Side-chain changes in a minibinder against an ABM domain-containing protein

The target was an ABM domain-containing protein from Actinomycetota: MEAGTVVPSALPYVAWASATFAAIPADQWEDVYASMQALKAHVQEYPGCQKLEAFVEVGAAGAVHVHCYTVWDTPEQLEAFLERGYTFERMLKGVANLTAEPTRLMEKVF

The starting minibinder had 71 residues: HLTKREQNKPFIKVFSEFLKALHNIKNVTKEEYEELLKEIQETLEKVENEDSKEILKDMMKDLREEFKKNR

Here is the predicted structure of the unmutated complex.
Amino acid sequence: MEAGTVVPSALPYVAWASATFAAIPADQWEDVYASMQALKAHVQEYPGCQKLEAFVEVGAAGAVHVHCYTVWDTPEQLEAFLERGYTFERMLKGVANLTAEPTRLMEKVF
Amino acid sequence: HLTKREQNKPFIKVFSEFLKALHNIKNVTKEEYEELLKEIQETLEKVENEDSKEILKDMMKDLREEFKKNR
């Protein structure tokens, strides 16, 4: 993860983002989805959060491949959320005892 | 013997209620606050998953802190 080396680049920035991926077993998707709706409402109230969006693709055996994105005004606000917030990864551990892939940090350039 | 899904229902309920309470903390009454803390504690006693227990403990701590701060 490159979070520890966050340095403004020469590129024009409009926002900072995170991406987290998890594959959810079919028999847990209903519970995970319900929790994601509550999570979205909560996360969007953190200082600097522009939005939380999640995209899914249904794969083999009905597994749901989830990509959860958060978008923030500053890298410091994103880092504060990842450190102390109720993140998608924390939710997955609590609801389903699942582990997401490591969260990626990204710059939104447009 | 409860299924994993049946053990998760109380967790999901209190997780959602907690997040909503934090979102609207200034309008949460003392009675609502106490009931939510009780529900989180009861759920903590039911879950077997250590990650679920850790999150429930953090939720109780955060709810107490935010309620006190916003009185």

The site was largely helical. The binder's first helix lay against target Asp31, Ala38, Leu39, His42, Met91 and Val95, while its third helix met target Tyr86, Arg90, Lys93 and Gly94. All structures and shifts in binding came from computation, not measurement. Each step changed binder residues in the parent, meaning the best design up to that point.

Step 1. We began with Leu22Val+Ser52Arg+Asp62Gly. Leu22 had touched target His42, while Ser52 had hydrogen-bonded to the target's Gly94 backbone and Asp62 to its Tyr86. This variant was predicted to bind far less tightly than the parent. No reliable pose emerged, so lost hydrogen bonds and crowding by arginine were only possible explanations.

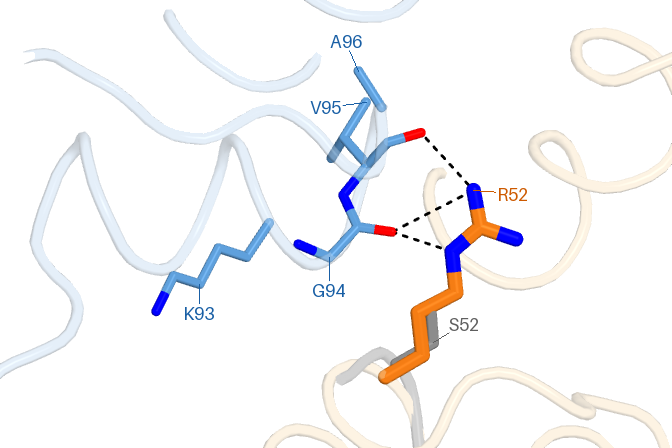
Ser52Arg is shown near target Lys93, Gly94 and Val95, with the old side chain gray, the new one orange and target residues blue. In every panel, a dashed line is a polar contact in that particular model; the discussion ignores those that don't recur across predictions.

Step 2. Asp51Trp+Ser52Glu replaced the aspartate beside target Lys93 and the serine bonded to target Gly94. The computed strength of binding shrank. Both new residues kept those neighbours, but the hydrogen bond disappeared, and binder Leu22 left target His42. Removing a negative charge beside lysine may also have hurt.

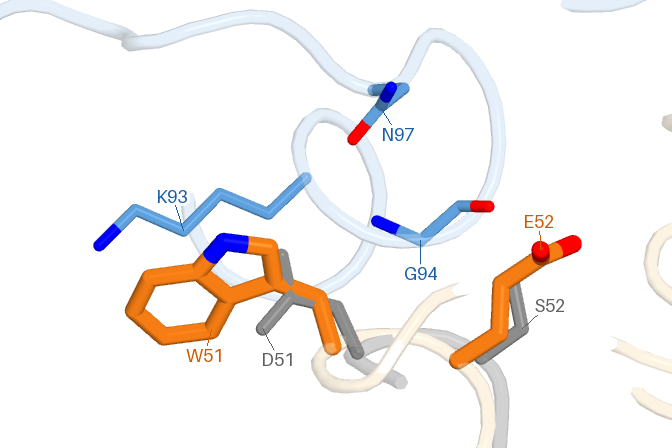
Asp51Trp+Ser52Glu is shown with target Lys93, Gly94 and Asn97.

Step 3. Next came Lys4Ser+Asp58Trp. Lys4 had grazed target Ala96, and Asp58 had formed a salt bridge with target Arg90. In the model, this variant bound about as strongly, and the parent stayed. Ser4 hydrogen-bonded to target Asn97, and Trp58 lay against target Arg84 and Arg90. These gains perhaps offset losing the salt bridge and binder Met59's backbone bond to target Tyr86.

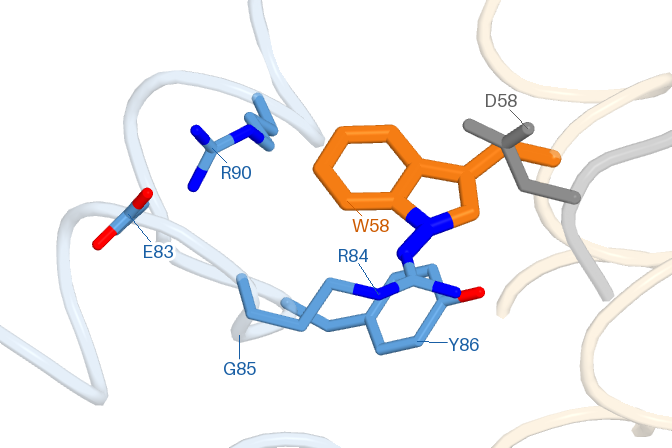
Asp58Trp appears with target Arg84, Tyr86 and Arg90.

Step 4. Lys4Thr+Phe18Tyr+Asp58Phe altered the same two positions, plus a ring that had rested on target Tyr86. The predicted association deteriorated sharply. Without a dependable pose, contacts could not explain why. Since positions 4 and 58 had just tolerated other changes, the hydroxyl added at 18 was a suspect, though an unproven one.

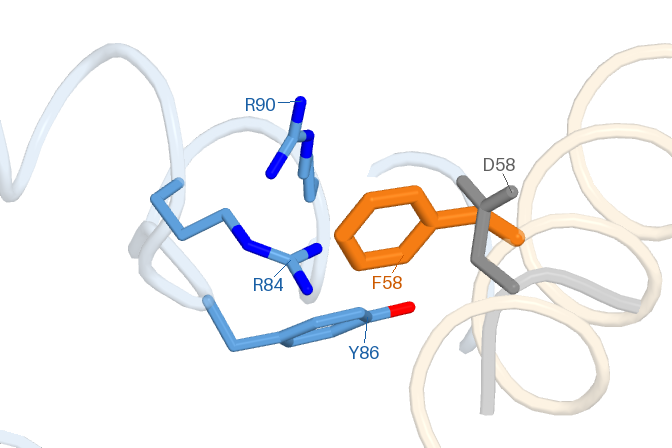
Asp58Phe is drawn with target Arg84, Tyr86 and Arg90.

Step 5. In Lys9Arg+Leu19Phe+Asn49Ser, the old lysine had no steady partner, the leucine had touched target Ala38, Leu39, His42 and Tyr86, and the loop asparagine had met target Asn97. This variant was predicted to bind far more tightly and became the parent. Phe19 sat against target Leu39, His42 and Tyr86, Ser49 brushed target Gly94, and Arg9 stayed free. Although some packing was lost elsewhere, binder Lys4 and Arg5 gained hydrogen bonds to the target backbone at Gly94 and Asp27, respectively. The larger ring plausibly suited its partly aromatic surroundings, but no change was tested alone.

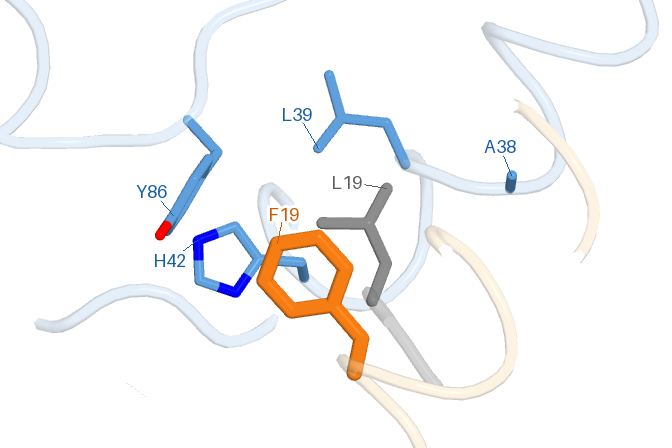
Leu19Phe is shown among target Ala38, Leu39, His42 and Tyr86.

Step 6. Phe15Tyr+Asp51Lys changed a ring lying against target Leu39, Tyr86 and Met91, and the aspartate beside target Lys93. The modelled strength of binding fell steeply. Tyr15 kept only Met91, which binder Phe11 no longer reached. Lys51 remained beside Lys93, so repulsion between like charges may have added to the poorer packing.

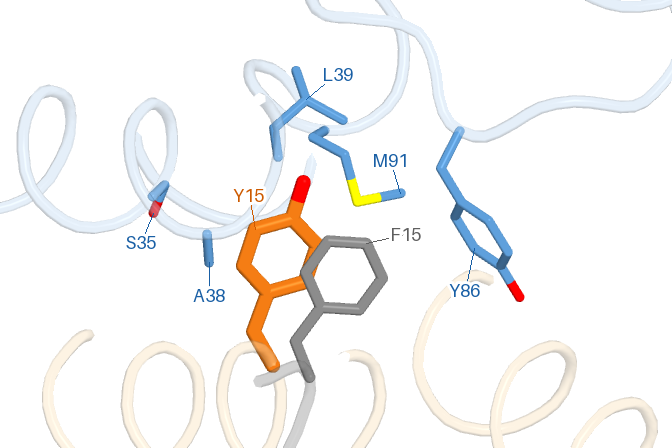
Phe15Tyr appears with target Leu39, Tyr86 and Met91.

Step 7. We then had Arg5Lys+Asn8Asp. Arg5 had hydrogen-bonded to the target's Asp27 backbone, and Asn8 to its Asp31 and its Val95 backbone. The variant was expected to bind much less strongly. Neither new residue held a steady contact, and binder Lys4 let go of target Gly94 and Val95. Aspartate lacks asparagine's hydrogen-bond donor, and Asp31 probably repelled it.

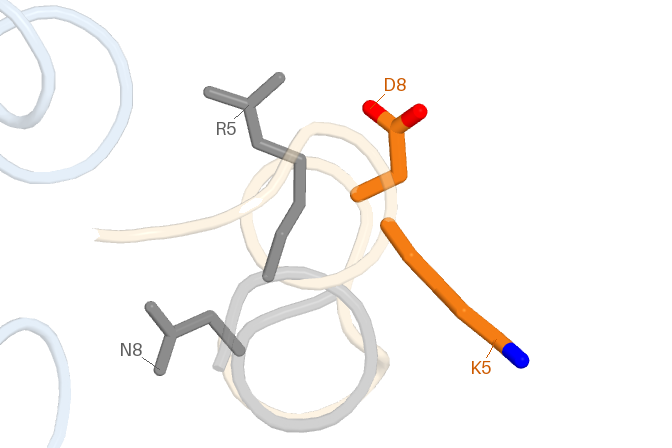
Arg5Lys+Asn8Asp is shown with the old binder overlaid on the new pose and no target residue near enough to draw.

Step 8. Phe15Tyr+Glu54Asp+Ile55Val revisited the ring beside target Leu39, Tyr86 and Met91. Glu54 had skimmed target Arg90, and Ile55 had leaned on Tyr86 and Arg90. The computed association seemed to hold, and the parent was kept. This time Tyr15 hydrogen-bonded to target Ser35 and packed more broadly, while Val55 also reached Met91. Tyrosine could apparently fit when its hydroxyl found a partner, which cast more suspicion on Asp51Lys in step 6.

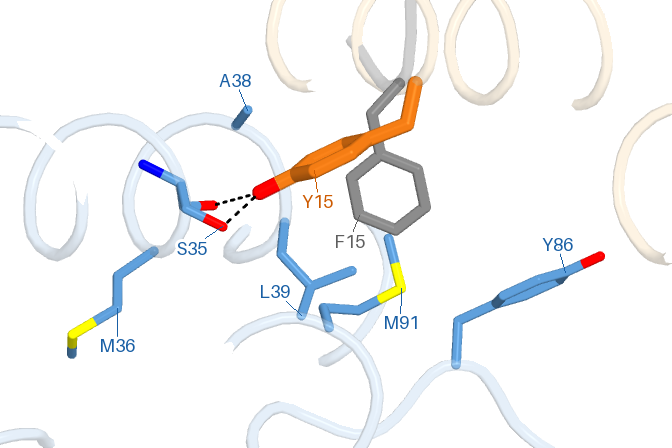
Phe15Tyr is drawn among target Ser35, Ala38, Leu39 and Met91.

Step 9. Ile12Leu+Met59Val changed an isoleucine touching target Asp31 and Ala34, and a methionine on target Tyr86. This variant was predicted to bind far less tightly. Val59 preserved the Tyr86 contacts, but Leu12 traded Ala34 for target Val32, Ser35 and Val95. Binder Lys4 and Asn8 lost their bonds to target Gly94 and Asp31, suggesting that side-chain shape at 12 helped seat the helix.

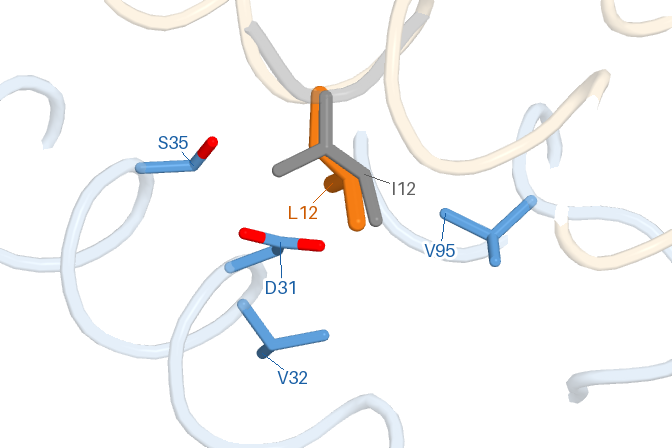
Ile12Leu appears with target Asp31, Val32, Ser35 and Val95, the old binder overlaid on the new pose.

Step 10. Ile55Glu+Met59Gly replaced neighbours of target Tyr86, the isoleucine also touching target Arg90. The calculated strength of binding dropped greatly, and the binder could not be placed with confidence. Both changes presumably stripped nonpolar cover from Tyr86, and glycine may have loosened the third helix.

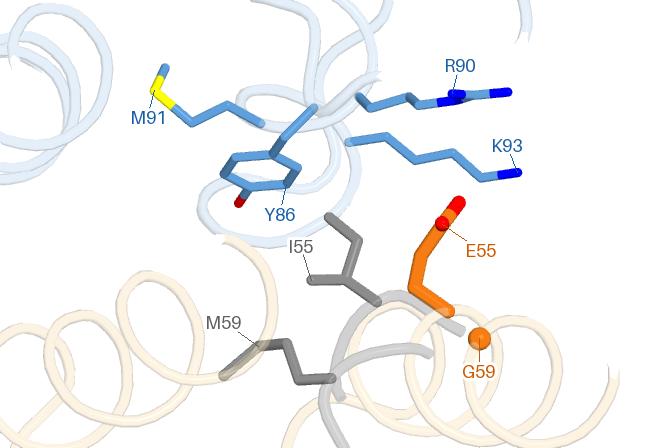
Ile55Glu+Met59Gly is shown with target Tyr86, Arg90 and Met91.

Step 11. Next was Lys4Gln+Arg9Lys+Ser49Asp. Lys4 had held the target's Gly94 backbone and touched its Val95, Arg9 had been free, and Ser49 had brushed Gly94. In the model, the variant bound less strongly. Gln4 and Asp49 made only glancing contacts, binder Arg5 released target Asp27, and binder Phe11 left target Met91. Losing the Lys4 hydrogen bond was one plausible cause.

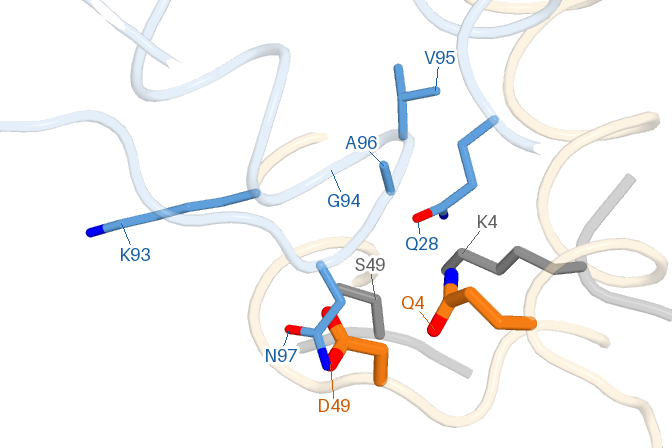
Lys4Gln+Ser49Asp is drawn with target Lys93, Gly94, Val95 and Asn97.

Step 12. Lys4Asn+Asn8Lys swapped the lysine bonded to target Gly94 with the asparagine bonded to target Asp31 and Val95. The predicted association deteriorated badly. Neither found a lasting partner, and a new salt bridge from binder Arg9 to Asp31 did not compensate. The original bonds likely depended on each side chain's reach and position.

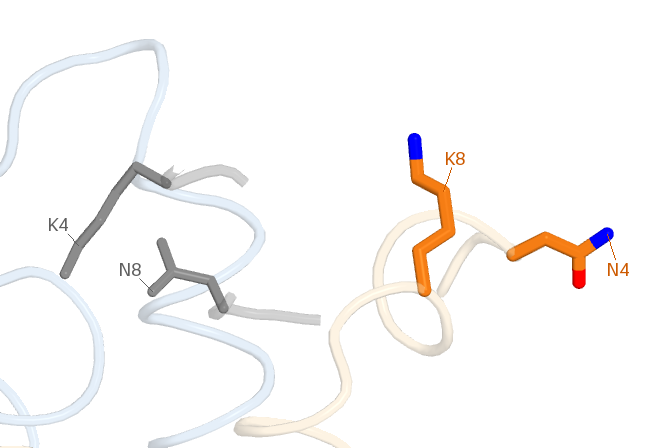
Lys4Asn+Asn8Lys is shown with the old binder laid over the new pose and no target residue within drawing range.

Step 13. Asn8Tyr+Phe15Tyr changed that same bridging asparagine, along with the ring against target Leu39, Tyr86 and Met91. This variant was computed to bind much less tightly. Tyr8 lay on target Asp31, Val95 and Ala96 without hydrogen bonds, Tyr15 made only faint contacts, and binder Lys4 lost target Gly94. Bulk at position 8 seemed a poor substitute for the small amide.

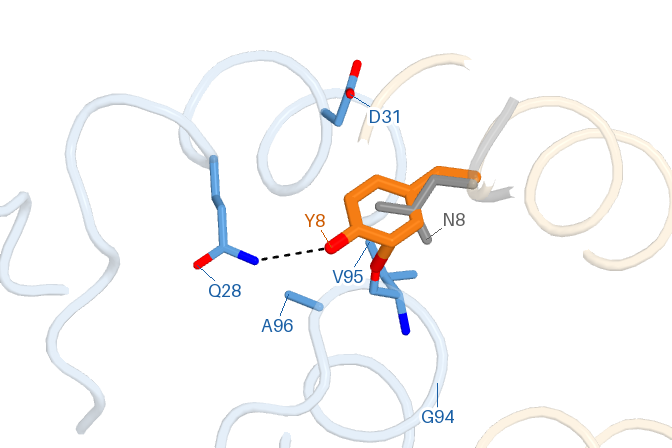
Asn8Tyr appears with target Asp31, Val95 and Ala96.

Step 14. Arg5Ala+Phe15Leu replaced the arginine bonded to the target's Asp27 backbone and the ring against its Leu39, Tyr86 and Met91. The predicted strength of binding grew, and this variant became the parent. Ala5 just grazed target Asp31, Leu15 settled against target Ala38 and Met91, and binder His23 left target His42. The contacts did not readily explain the gain. Leucine may have fitted more easily, or alanine may have steadied the helix.

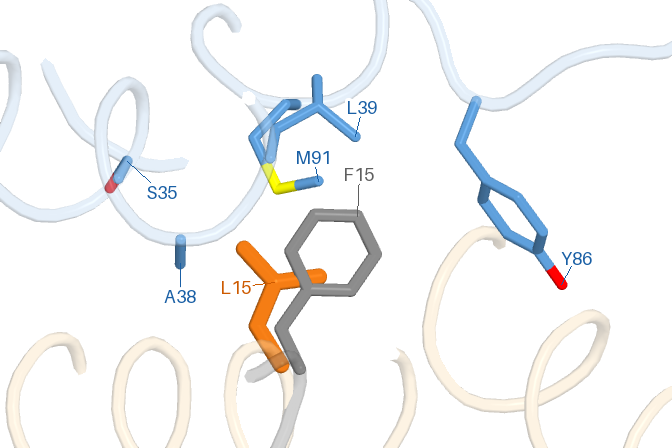
Phe15Leu is shown among target Ala38, Leu39, Tyr86 and Met91.

Step 15. Ile12Val+Asp51Gln changed the isoleucine on target Asp31 and Ala34 and the aspartate beside target Lys93. The variant was expected to bind far less strongly. Yet those contacts survived, and binder Ser52 even gained a bond to the target's Gly94 backbone. Contacts alone gave no answer, though a looser fit at 12 or the missing charge at 51 could have mattered.

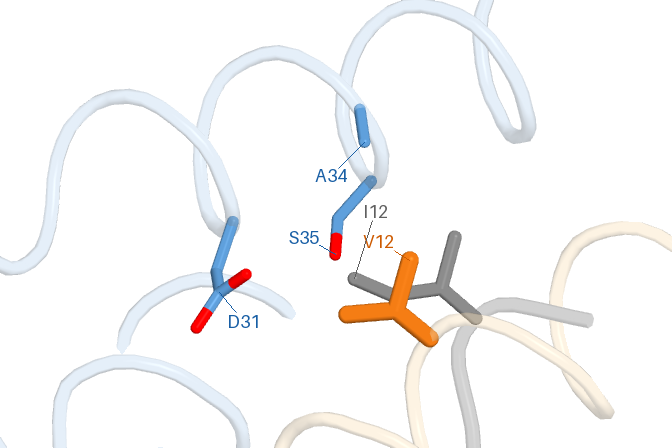
Ile12Val is drawn with target Asp31, Ala34 and Ser35.

Step 16. Ile12Tyr+Phe19Tyr altered the same isoleucine and the ring resting on target Leu39, His42, Tyr86 and Met91. The modelled association weakened greatly, and the binder shifted. Tyr12 hydrogen-bonded to target Gln28, Tyr19 lost His42 and Met91, and binder Lys4 and Asn8 lost their bonds to target Gly94 and Asp31. The added bulk probably pushed the first helix out of place.

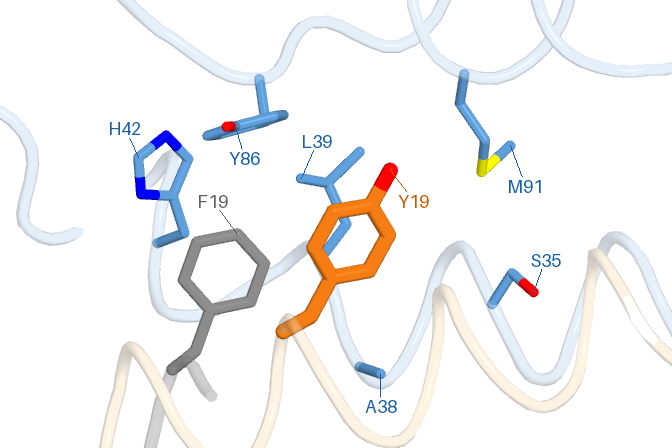
Phe19Tyr appears with target Ala38, Leu39, His42 and Tyr86.

Step 17. Phe19Gln+Ile55Arg replaced that ring again, together with the isoleucine on target Tyr86 and Arg90. This variant was predicted to bind far less tightly, with no trustworthy pose. Polar side chains likely suited this nonpolar packing poorly, and the new arginine may have been repelled by Arg90.

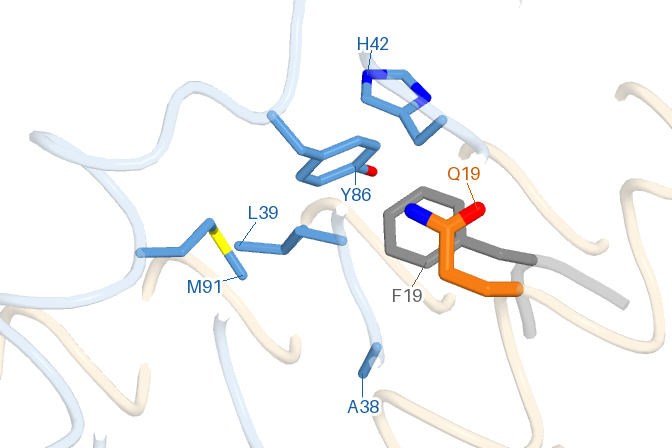
Phe19Gln is shown with target Leu39, His42, Tyr86 and Met91.

Step 18. We came to Ile12Ser+Leu15Thr+Leu22Thr. On the target, Ile12 had touched Asp31 and Ala34, Leu15 had met Ala38 and Met91, and Leu22 had skimmed His42. The computed strength of binding shrank sharply. Ser12 scarcely reached the target, Thr15 kept only Met91, and Thr22 stayed marginal. Binder Lys4 and Asn8 again lost bonds, suggesting that small polar residues could not support the helix in its old position.

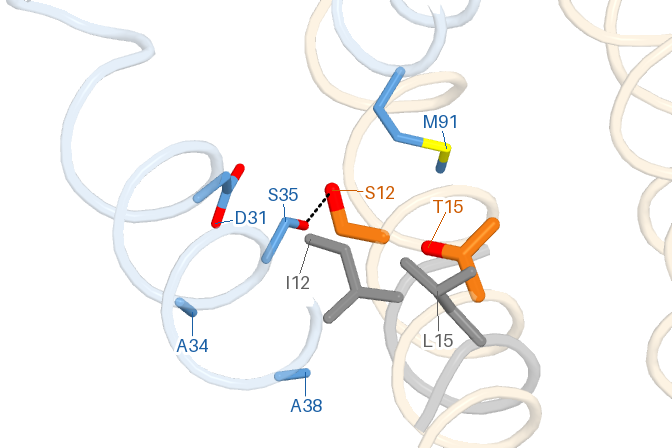
Ile12Ser+Leu15Thr is drawn with target Asp31, Ala34, Ala38 and Met91.

Step 19. Asp58Tyr+Asp62Met changed residues that had hydrogen-bonded to target Tyr86, Asp58 doing so through its backbone while also pairing with target Arg90. In the model, the variant bound much less strongly. Both replacements merely rested on Tyr86, the pose moved, and binder Met59 lost its hold there. Because an aromatic residue at 58 had been tolerated in step 3, losing Asp62, alone or with Asp58, was the likelier cause.

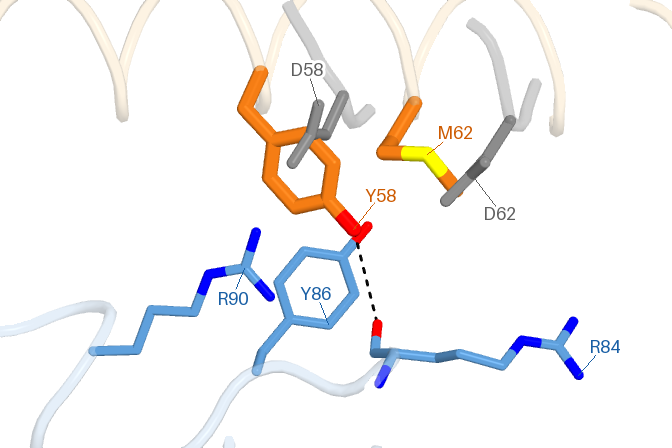
Asp58Tyr+Asp62Met appears with target Arg84, Tyr86 and Arg90.

The best design was the parent from step 14, carrying Arg5Ala+Lys9Arg+Phe15Leu+Leu19Phe+Asn49Ser. It had a confidently modelled interface and was predicted to bind far more tightly than the start.

Its sequence was: HLTKAEQNRPFIKVLSEFFKALHNIKNVTKEEYEELLKEIQETLEKVESEDSKEILKDMMKDLREEFKKNR

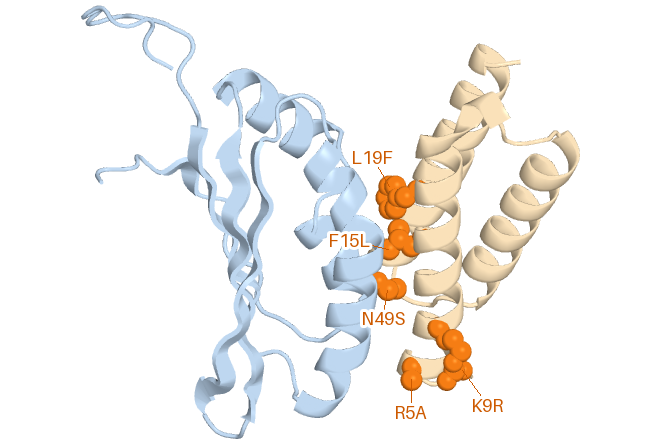
The final complex is shown with the target pale blue, the binder pale orange and side chains that differ from the start as orange spheres.

So what did this target want? At the centre, the predictions favored nonpolar binder side chains of particular shapes: Ile12 against target Asp31 and Ala34, Leu15 against target Ala38 and Met91, and Phe19 among target Leu39, His42, Tyr86 and Met91. Binder Phe18, Ile55 and Met59 added nonpolar cover around Tyr86.

Around that centre, they favored well-placed polar groups. Binder Lys4 bonded to the target's Gly94 backbone, and binder Asn8 bridged its Asp31 and Val95. Aspartates at binder positions 51, 58 and 62 faced target Lys93, Arg90 and Tyr86, respectively, with some room for variation at 58.

The predictions went against variants that replaced binder Asn8 or Ile12, removed the acid at 51 or 62, made position 19 more polar, or put a charge at 55. Since the changes always came in groups, these preferences remained inferences, firmest where different replacements at one position pointed the same way.